Side-chain edits in a minibinder against ribonuclease VapC

Target, the bacterial ribonuclease VapC: MKLLLDTHIWIWSVADPKRLSRRVASALRSGRNELWLSPISVWEVLVLVEKGTLRPDRPAEEWVKAALEAPGTLRDAPLTREVAVQSRRIALPHEDPADRFIAATALVHGLTLVTADERLLAVRGLPTLPNR

Starting binder, a 79-residue minibinder: NLEERLRAVEERFRDIYEIARDVLREDLEAIRARGGTLEDIIEAIRRFEEDVRDILADFEGDVRDAIEEGIEEAQRRNQ

This is the structural model for those sequences.
């Protein structure tokens, strides 16, 4: 499977793997799966650190560099013009631009979104692997 | 088209089922390594059954969604 990690799944995979469900943890360990990340997730981590919601034991940029390398090969899922257009077409119940971009990234690049967010899990036509 | 949608749903179901099977295999290997009991094996099987039940429920929903999307596409073409 080609797995797009949402921001929290990525953070948990690095810093708190016990919060991953057993199926997600097994899927992330499997060499049969590709792991993908959006640049939006990097941006969100930096915002969480600025707000004090995420408190790493090192500077945020050093944490991000290590976290990008830790899960093995983590592929970049680029923010394209097509992703930007698709982000406006996704039927989400809230106005979080990051969620719209991450869901649009999965659709445009043919990825399966790994998420615990029930609102993303409810999007019709969005392939998901639930963290539950 | 509907056939492509259903094939994608089936492939995803198969892949996710394989993940649940890998979890069971890991559980059984851990039980064997620590000299676990028959009760430990039964519990691992029960967890696997719960995983499969959840996966089947998700698959049924995805199949329904794929069929509904195919019907909507056909109706748009007739308009």

The site on VapC is rich in arginine. Its helical part includes R22, R23, S26, A27 and R29, its strands contribute M1, T112, T128, L129 and P130, and its loops add R32, R124, G125, P127 and R132.

The starting binder meets this surface with two helices. Helix 1 lays R12, D15, I16, I19 and V23 against the target and forms salt bridges through E26 and D27. Helix 2 contributes R47, D51, I55, D58, D65, E69 and E72. None of these binders has been made or tested, so all structures and outcomes are computed predictions. Each design is one edit away from the running best, initially the starting binder, and is compared with it.

1. Q: What does R47L, in binder helix 2, do to the design? A: Predicted affinity is higher. Binder R47 lies against target R22, bringing two positive charges together, whereas the neutral leucine only grazes that residue. Relief of repulsion is the likely benefit. Elsewhere, binder E69 gains packing against target R124. R47L is carried forward.

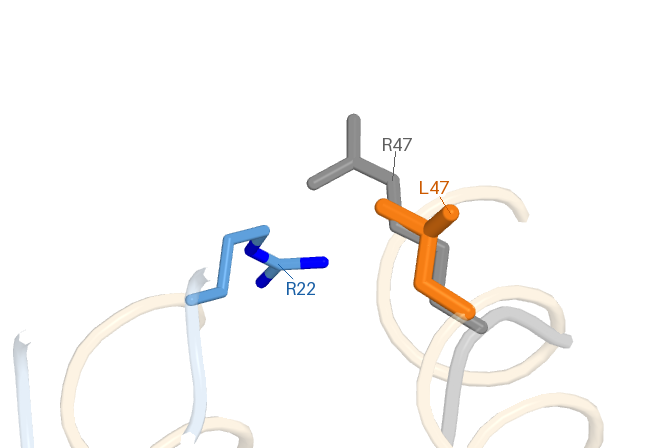
R47L is shown beside target R22, with the old side chain gray, the new one orange and target residues blue. The close-ups each come from a single predicted structure, whose polar contacts are dashed; some don't hold up in repeat predictions, and the text doesn't count them.

2. Q: How does E26R in helix 1 fare? A: It ranks far lower. Binder E26 forms a hydrogen bond with target S26 and a salt bridge with target R29. The variant cannot be placed reliably on the target, so its contacts are unknown, but an arginine here would presumably turn attraction to R29 into repulsion.

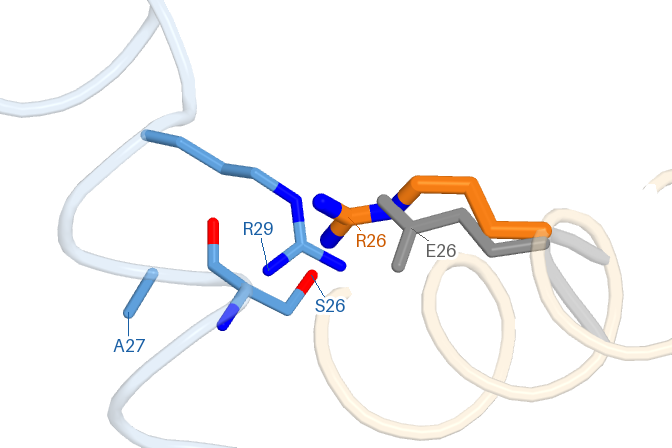
E26R is laid onto the earlier design's pose, beside target S26, A27 and R29.

3. Q: What follows from I16N in helix 1? A: Predicted affinity is much lower. Binder I16 rests on target M1 and L129, both hydrophobic, and with asparagine no dependable binding pose emerges. A polar amide is probably a poor match for this patch, where it would give up hydrogen bonds to water for little in return.

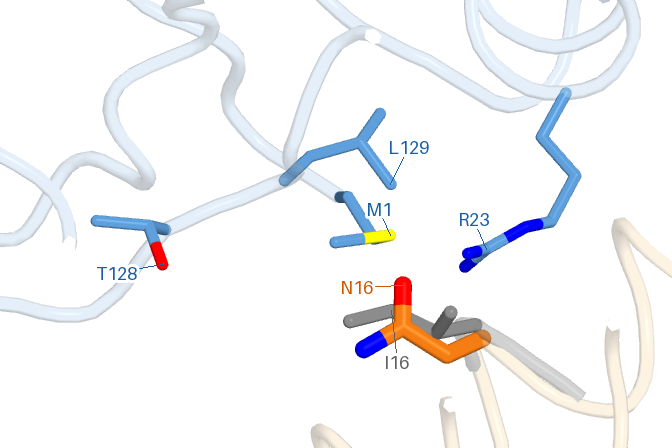
I16N is shown with target M1, R23, T128 and L129.

4. Q: Where does E18Q in helix 1 rank? A: Higher than the running best. Binder E18 hardly reaches target R32, while glutamine settles against it. An acid might seem the natural partner for arginine, but this glutamate makes no salt bridge, and a neutral side chain of similar size appears to pack better. E18Q is kept alongside R47L.

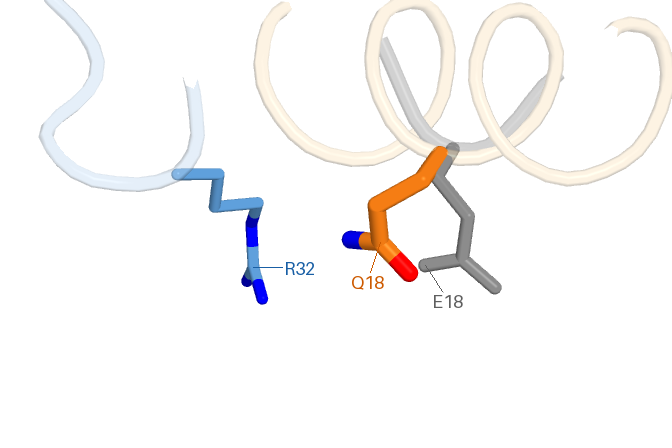
E18Q is shown next to target R32.

5. Q: What is the effect of D58N in helix 2? A: The design ranks lower. Binder D58 forms a salt bridge with target R132, whereas asparagine only brushes target P130 and R132. The two side chains have nearly the same shape, which suggests that the negative charge is what counts.

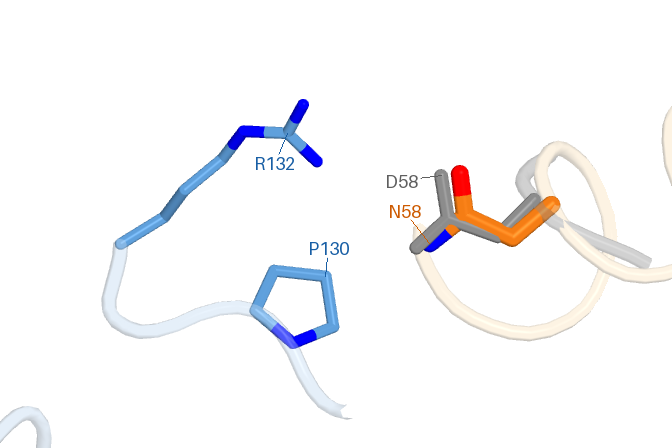
D58N appears with target P130 and R132.

6. Q: How does D22W in helix 1 compare? A: Its predicted affinity is far lower. In the running best, binder D22 has a salt bridge to target R32, and tryptophan replaces it with glancing contact at target S26 and S30. Binder Q18 also loses its packing on target R32, binder I19 its packing on target L129, and binder E26 its hydrogen bond to target S26. The lost charge pair probably matters, and the bulky ring may disturb its neighbours too.

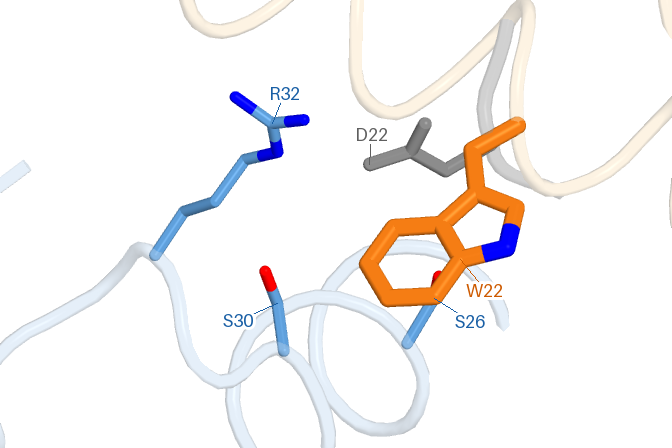
D22W is shown among target S26, S30 and R32.

7. Q: What happens with E72D in helix 2? A: Predicted affinity is lower. Binder E72 makes a salt bridge with target R124, but aspartate holds no lasting contact with the target. The charge is the same and the side chain is one carbon shorter, so the likely problem is reach.

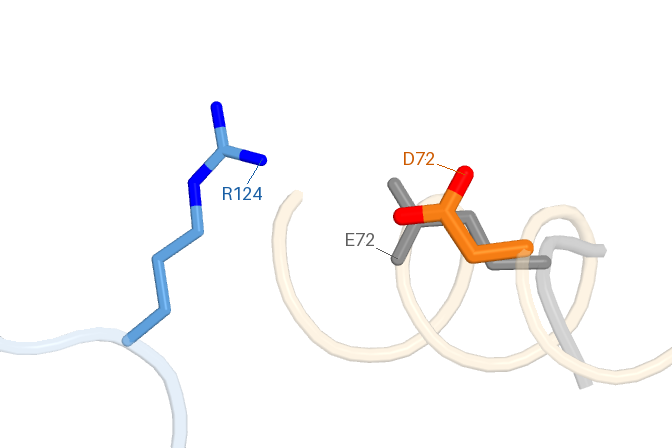
E72D is shown with target R124.

8. Q: How does the design respond to D15W in helix 1? A: It ranks much lower. Binder D15 lies against target M1, and tryptophan spreads over target M1, L3, N33 and L129. Meanwhile, binder I16, Q18 and I19 lose their packing on target M1, R32 and A27, respectively. The large ring seems to win its own contacts by displacing more useful ones.

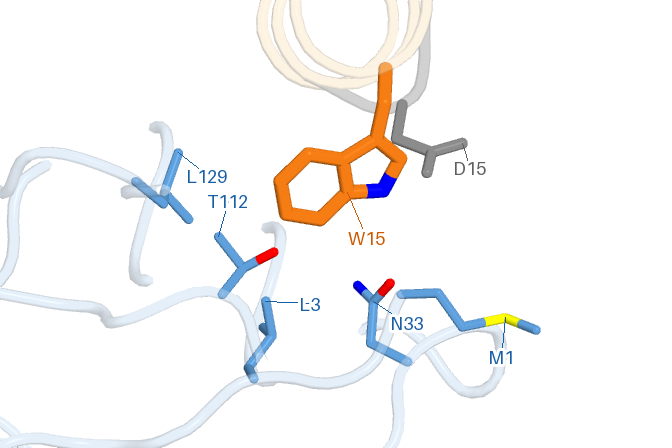
D15W appears with target M1, L3, N33, T112 and L129.

9. Q: What comes of D22T in helix 1? A: Much lower predicted affinity. Threonine is close to aspartate in size but uncharged, so it cannot keep the salt bridge to target R32, and the variant has no trustworthy pose. Together with D22W, this points to a need for the acid, beyond simply avoiding bulk.

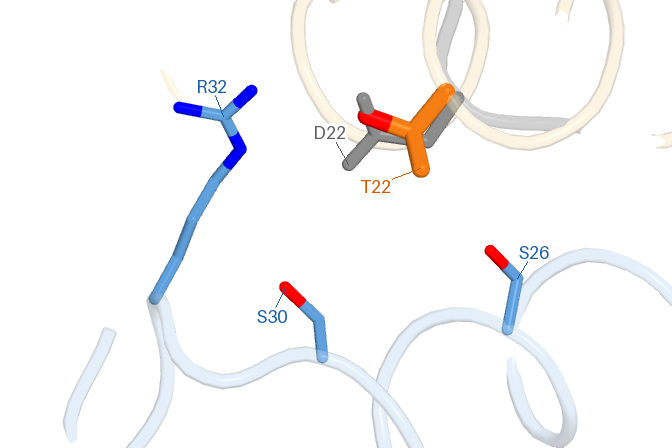
D22T is overlaid on the earlier design's pose, with target S26, S30 and R32.

10. Q: Where does Q18Y in helix 1 place the design? A: Lower than the running best. Binder Q18 packs against target R32, and tyrosine only skims it, as glutamate does. Of these three residues, the flexible, neutral glutamine appears to fit that arginine best.

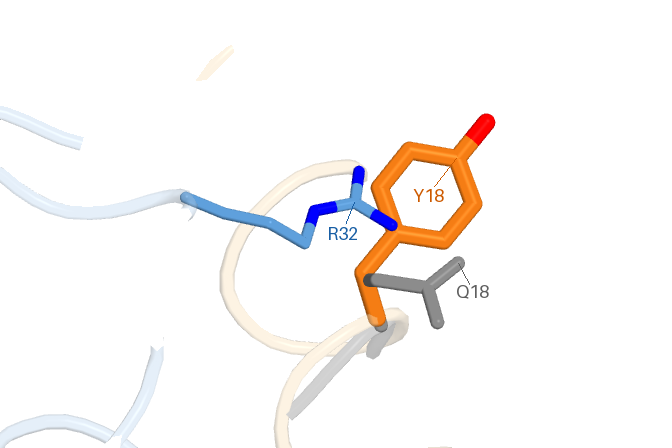
Q18Y is shown beside target R32.

11. Q: What does I19D in helix 1 do? A: Predicted affinity is far lower. Binder I19 nestles among target R23, A27 and L129, while the aspartate variant's placement is uncertain. Although R23 is positive, this spot probably calls for a hydrophobic group that can lie against alanine, leucine and the arginine's carbon chain.

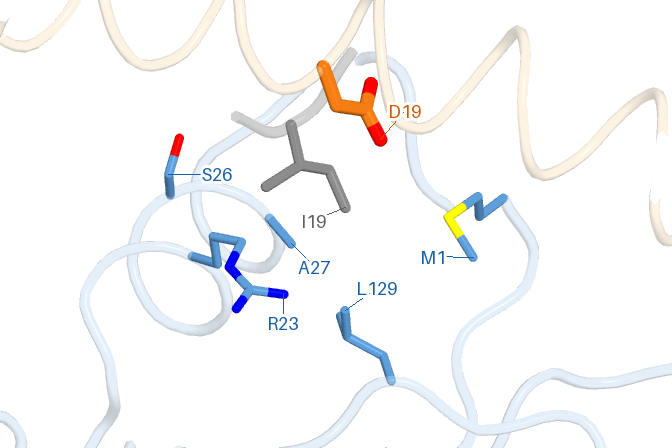
I19D is laid onto the earlier design's pose, among target M1, R23, S26, A27 and L129.

12. Q: How does E69P in helix 2 fare? A: This design ranks lower. Binder E69 both packs against target R124 and forms a salt bridge with it, whereas proline makes no persistent target contact. The lost packing may be responsible, as may proline's tendency to distort a helix, since it lacks a backbone amide hydrogen.

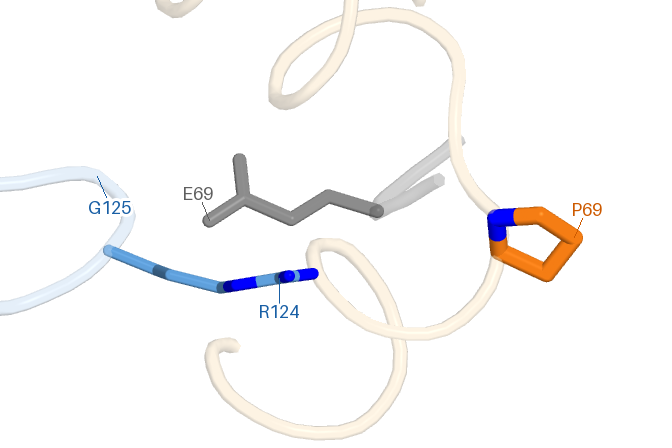
E69P is shown with target R124 and G125.

13. Q: What is the result of D58A in helix 2? A: Lower predicted affinity. The salt bridge from binder D58 to target R132 disappears, and the small alanine has no stable contact to offer. Both neutral replacements, asparagine and alanine, rank below aspartate, strengthening the inference that charge matters here.

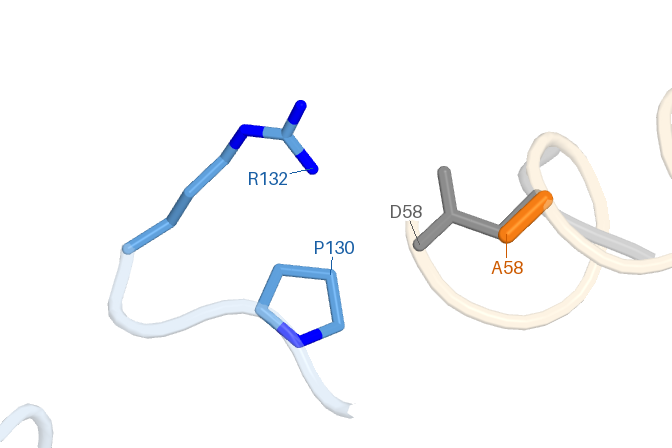
D58A appears beside target P130 and R132.

14. Q: Where does E26L in helix 1 rank? A: Far lower. Leucine's side chain can supply neither the hydrogen bond to target S26 nor the salt bridge to target R29, and no reliable pose is found. Because a neutral residue also does badly, repulsion is unlikely to be the whole explanation for E26R. The glutamate's own polar contacts seem to be needed.

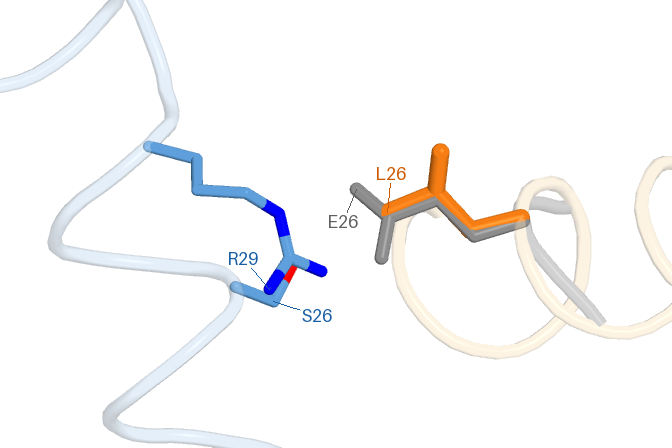
E26L is overlaid on the earlier design's pose, with target S26 and R29.

15. Q: What follows from D22Y in helix 1? A: Predicted affinity is much lower. Tyrosine trades the salt bridge to target R32 for faint contact with target S26 and R32. Binder Q18, I19 and V23 also stop packing on target R32, L129 and R23, respectively. All three replacements for binder D22 remove its charge, the simplest shared explanation.

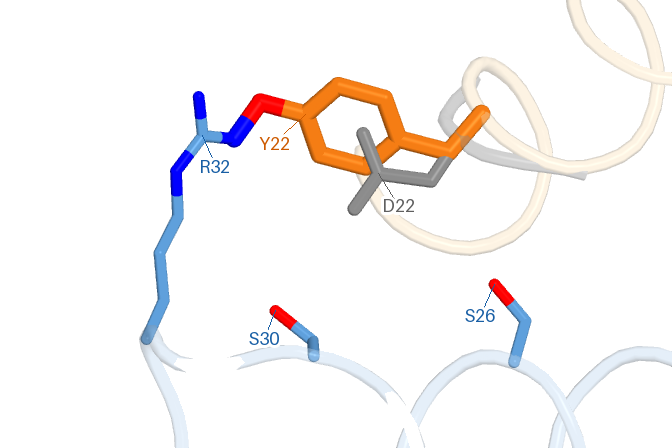
D22Y is shown with target S26, S30 and R32.

16. Q: How does E69L in helix 2 compare? A: It ranks higher. Leucine gives up the glutamate's salt bridge to target R124 but still packs against that residue. Unlike proline, it also suits a helix. Packing from a sound helix may matter more than charge here, perhaps because binder E72 already offers R124 an acid. E69L joins R47L and E18Q in the running best.

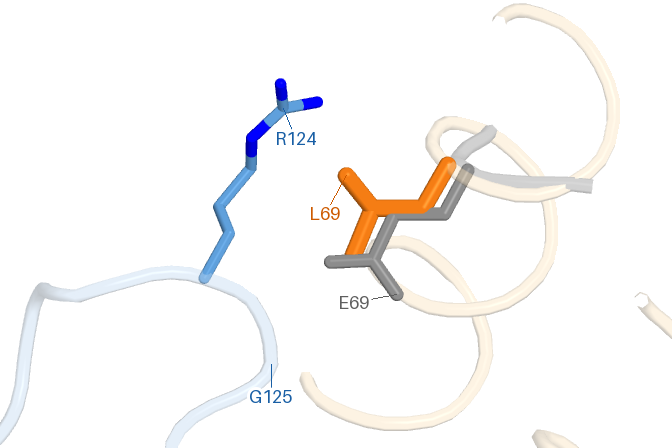
E69L appears with target R124 and G125.

17. Q: What is the effect of R21E in helix 1? A: Predicted affinity is about the same. Neither arginine nor glutamate at binder position 21 stays in contact with the target, which probably explains why a charge reversal is tolerated. A salt bridge appears between binder D54 and target R23 without a clear gain in rank, and the edit is not kept.

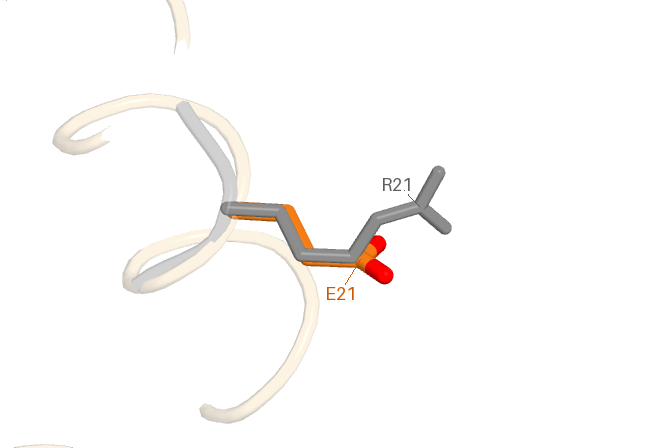
R21E is shown with no target residue close enough to be drawn.

18. Q: What happens with R12E in helix 1? A: The design ranks far lower. Like binder R12, glutamate lies against target P127, and it adds a hydrogen bond to the backbone of target T128. Binder Q18 does lose its packing on target R32, but the contacts do not readily explain so large a drop.

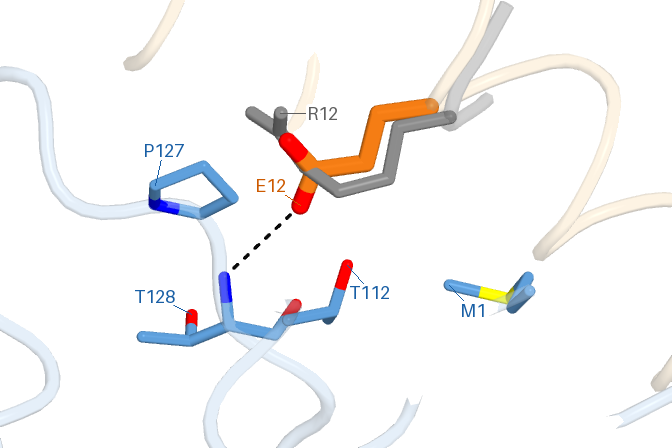
R12E is shown with target M1, T112, P127 and T128.

19. Q: How does R12A in helix 1 fare? A: Its predicted affinity is much lower. Alanine loses the contact with target P127, and binder Q18 again comes away from target R32. Since R12E keeps the P127 contact and also ranks far lower, that packing alone is unlikely to explain the preference for arginine, which may help position helix 1.

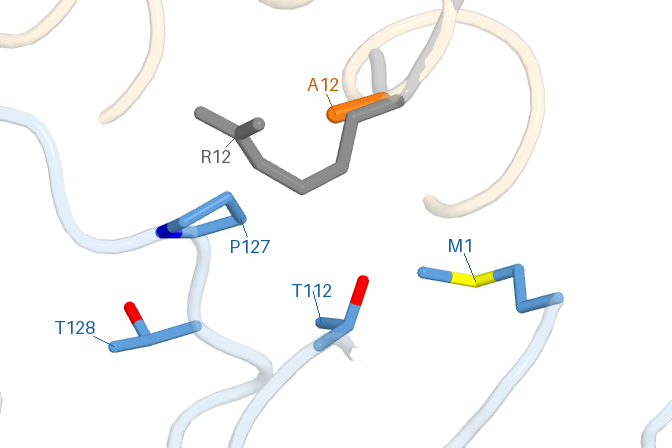
R12A appears with target M1, T112, P127 and T128.

The best design overall is design 16, which carries E18Q, R47L and E69L. It ranks far higher than the starting binder, and its interface is predicted with confidence.

Final binder: NLEERLRAVEERFRDIYQIARDVLREDLEAIRARGGTLEDIIEAIRLFEEDVRDILADFEGDVRDAIELGIEEAQRRNQ

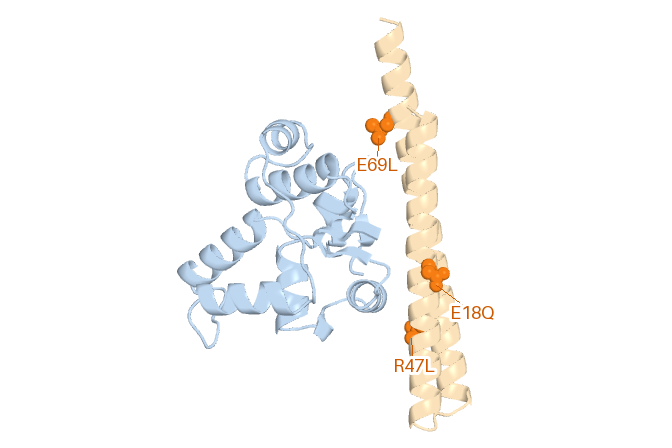
The whole final complex is shown with the target pale blue, the binder pale orange and the side chains that differ from the start as orange spheres.

Against this target, the predictions favor hydrophobic packing supported by well-placed acids. Binder I16 and I19 cover the patch formed by target M1, A27 and L129, while binder V23 and I55 lie against target R23. The acids with the strongest support are binder D22, paired with target R32, and binder E26, paired with target S26 and R29. Next come binder D58, facing target R132, and binder E72, whose length appears necessary to reach target R124. Binder D27, D51 and E68 also form salt bridges, with target R22, R23 and R124 respectively, though no edit probes them.

Some positions beside a target arginine do better uncharged. The predictions prefer glutamine at binder position 18, against target R32, and leucine at binder positions 47 and 69, against target R22 and R124. They also favor keeping binder R12, for reasons that remain unclear, and the small D15. They disfavor polar or charged replacements for binder I16 and I19, removing or shortening the key acids, a positive charge at binder position 26 or 47, proline at 69, and large aromatic rings at 15, 18 or 22, even where a ring makes new contacts of its own.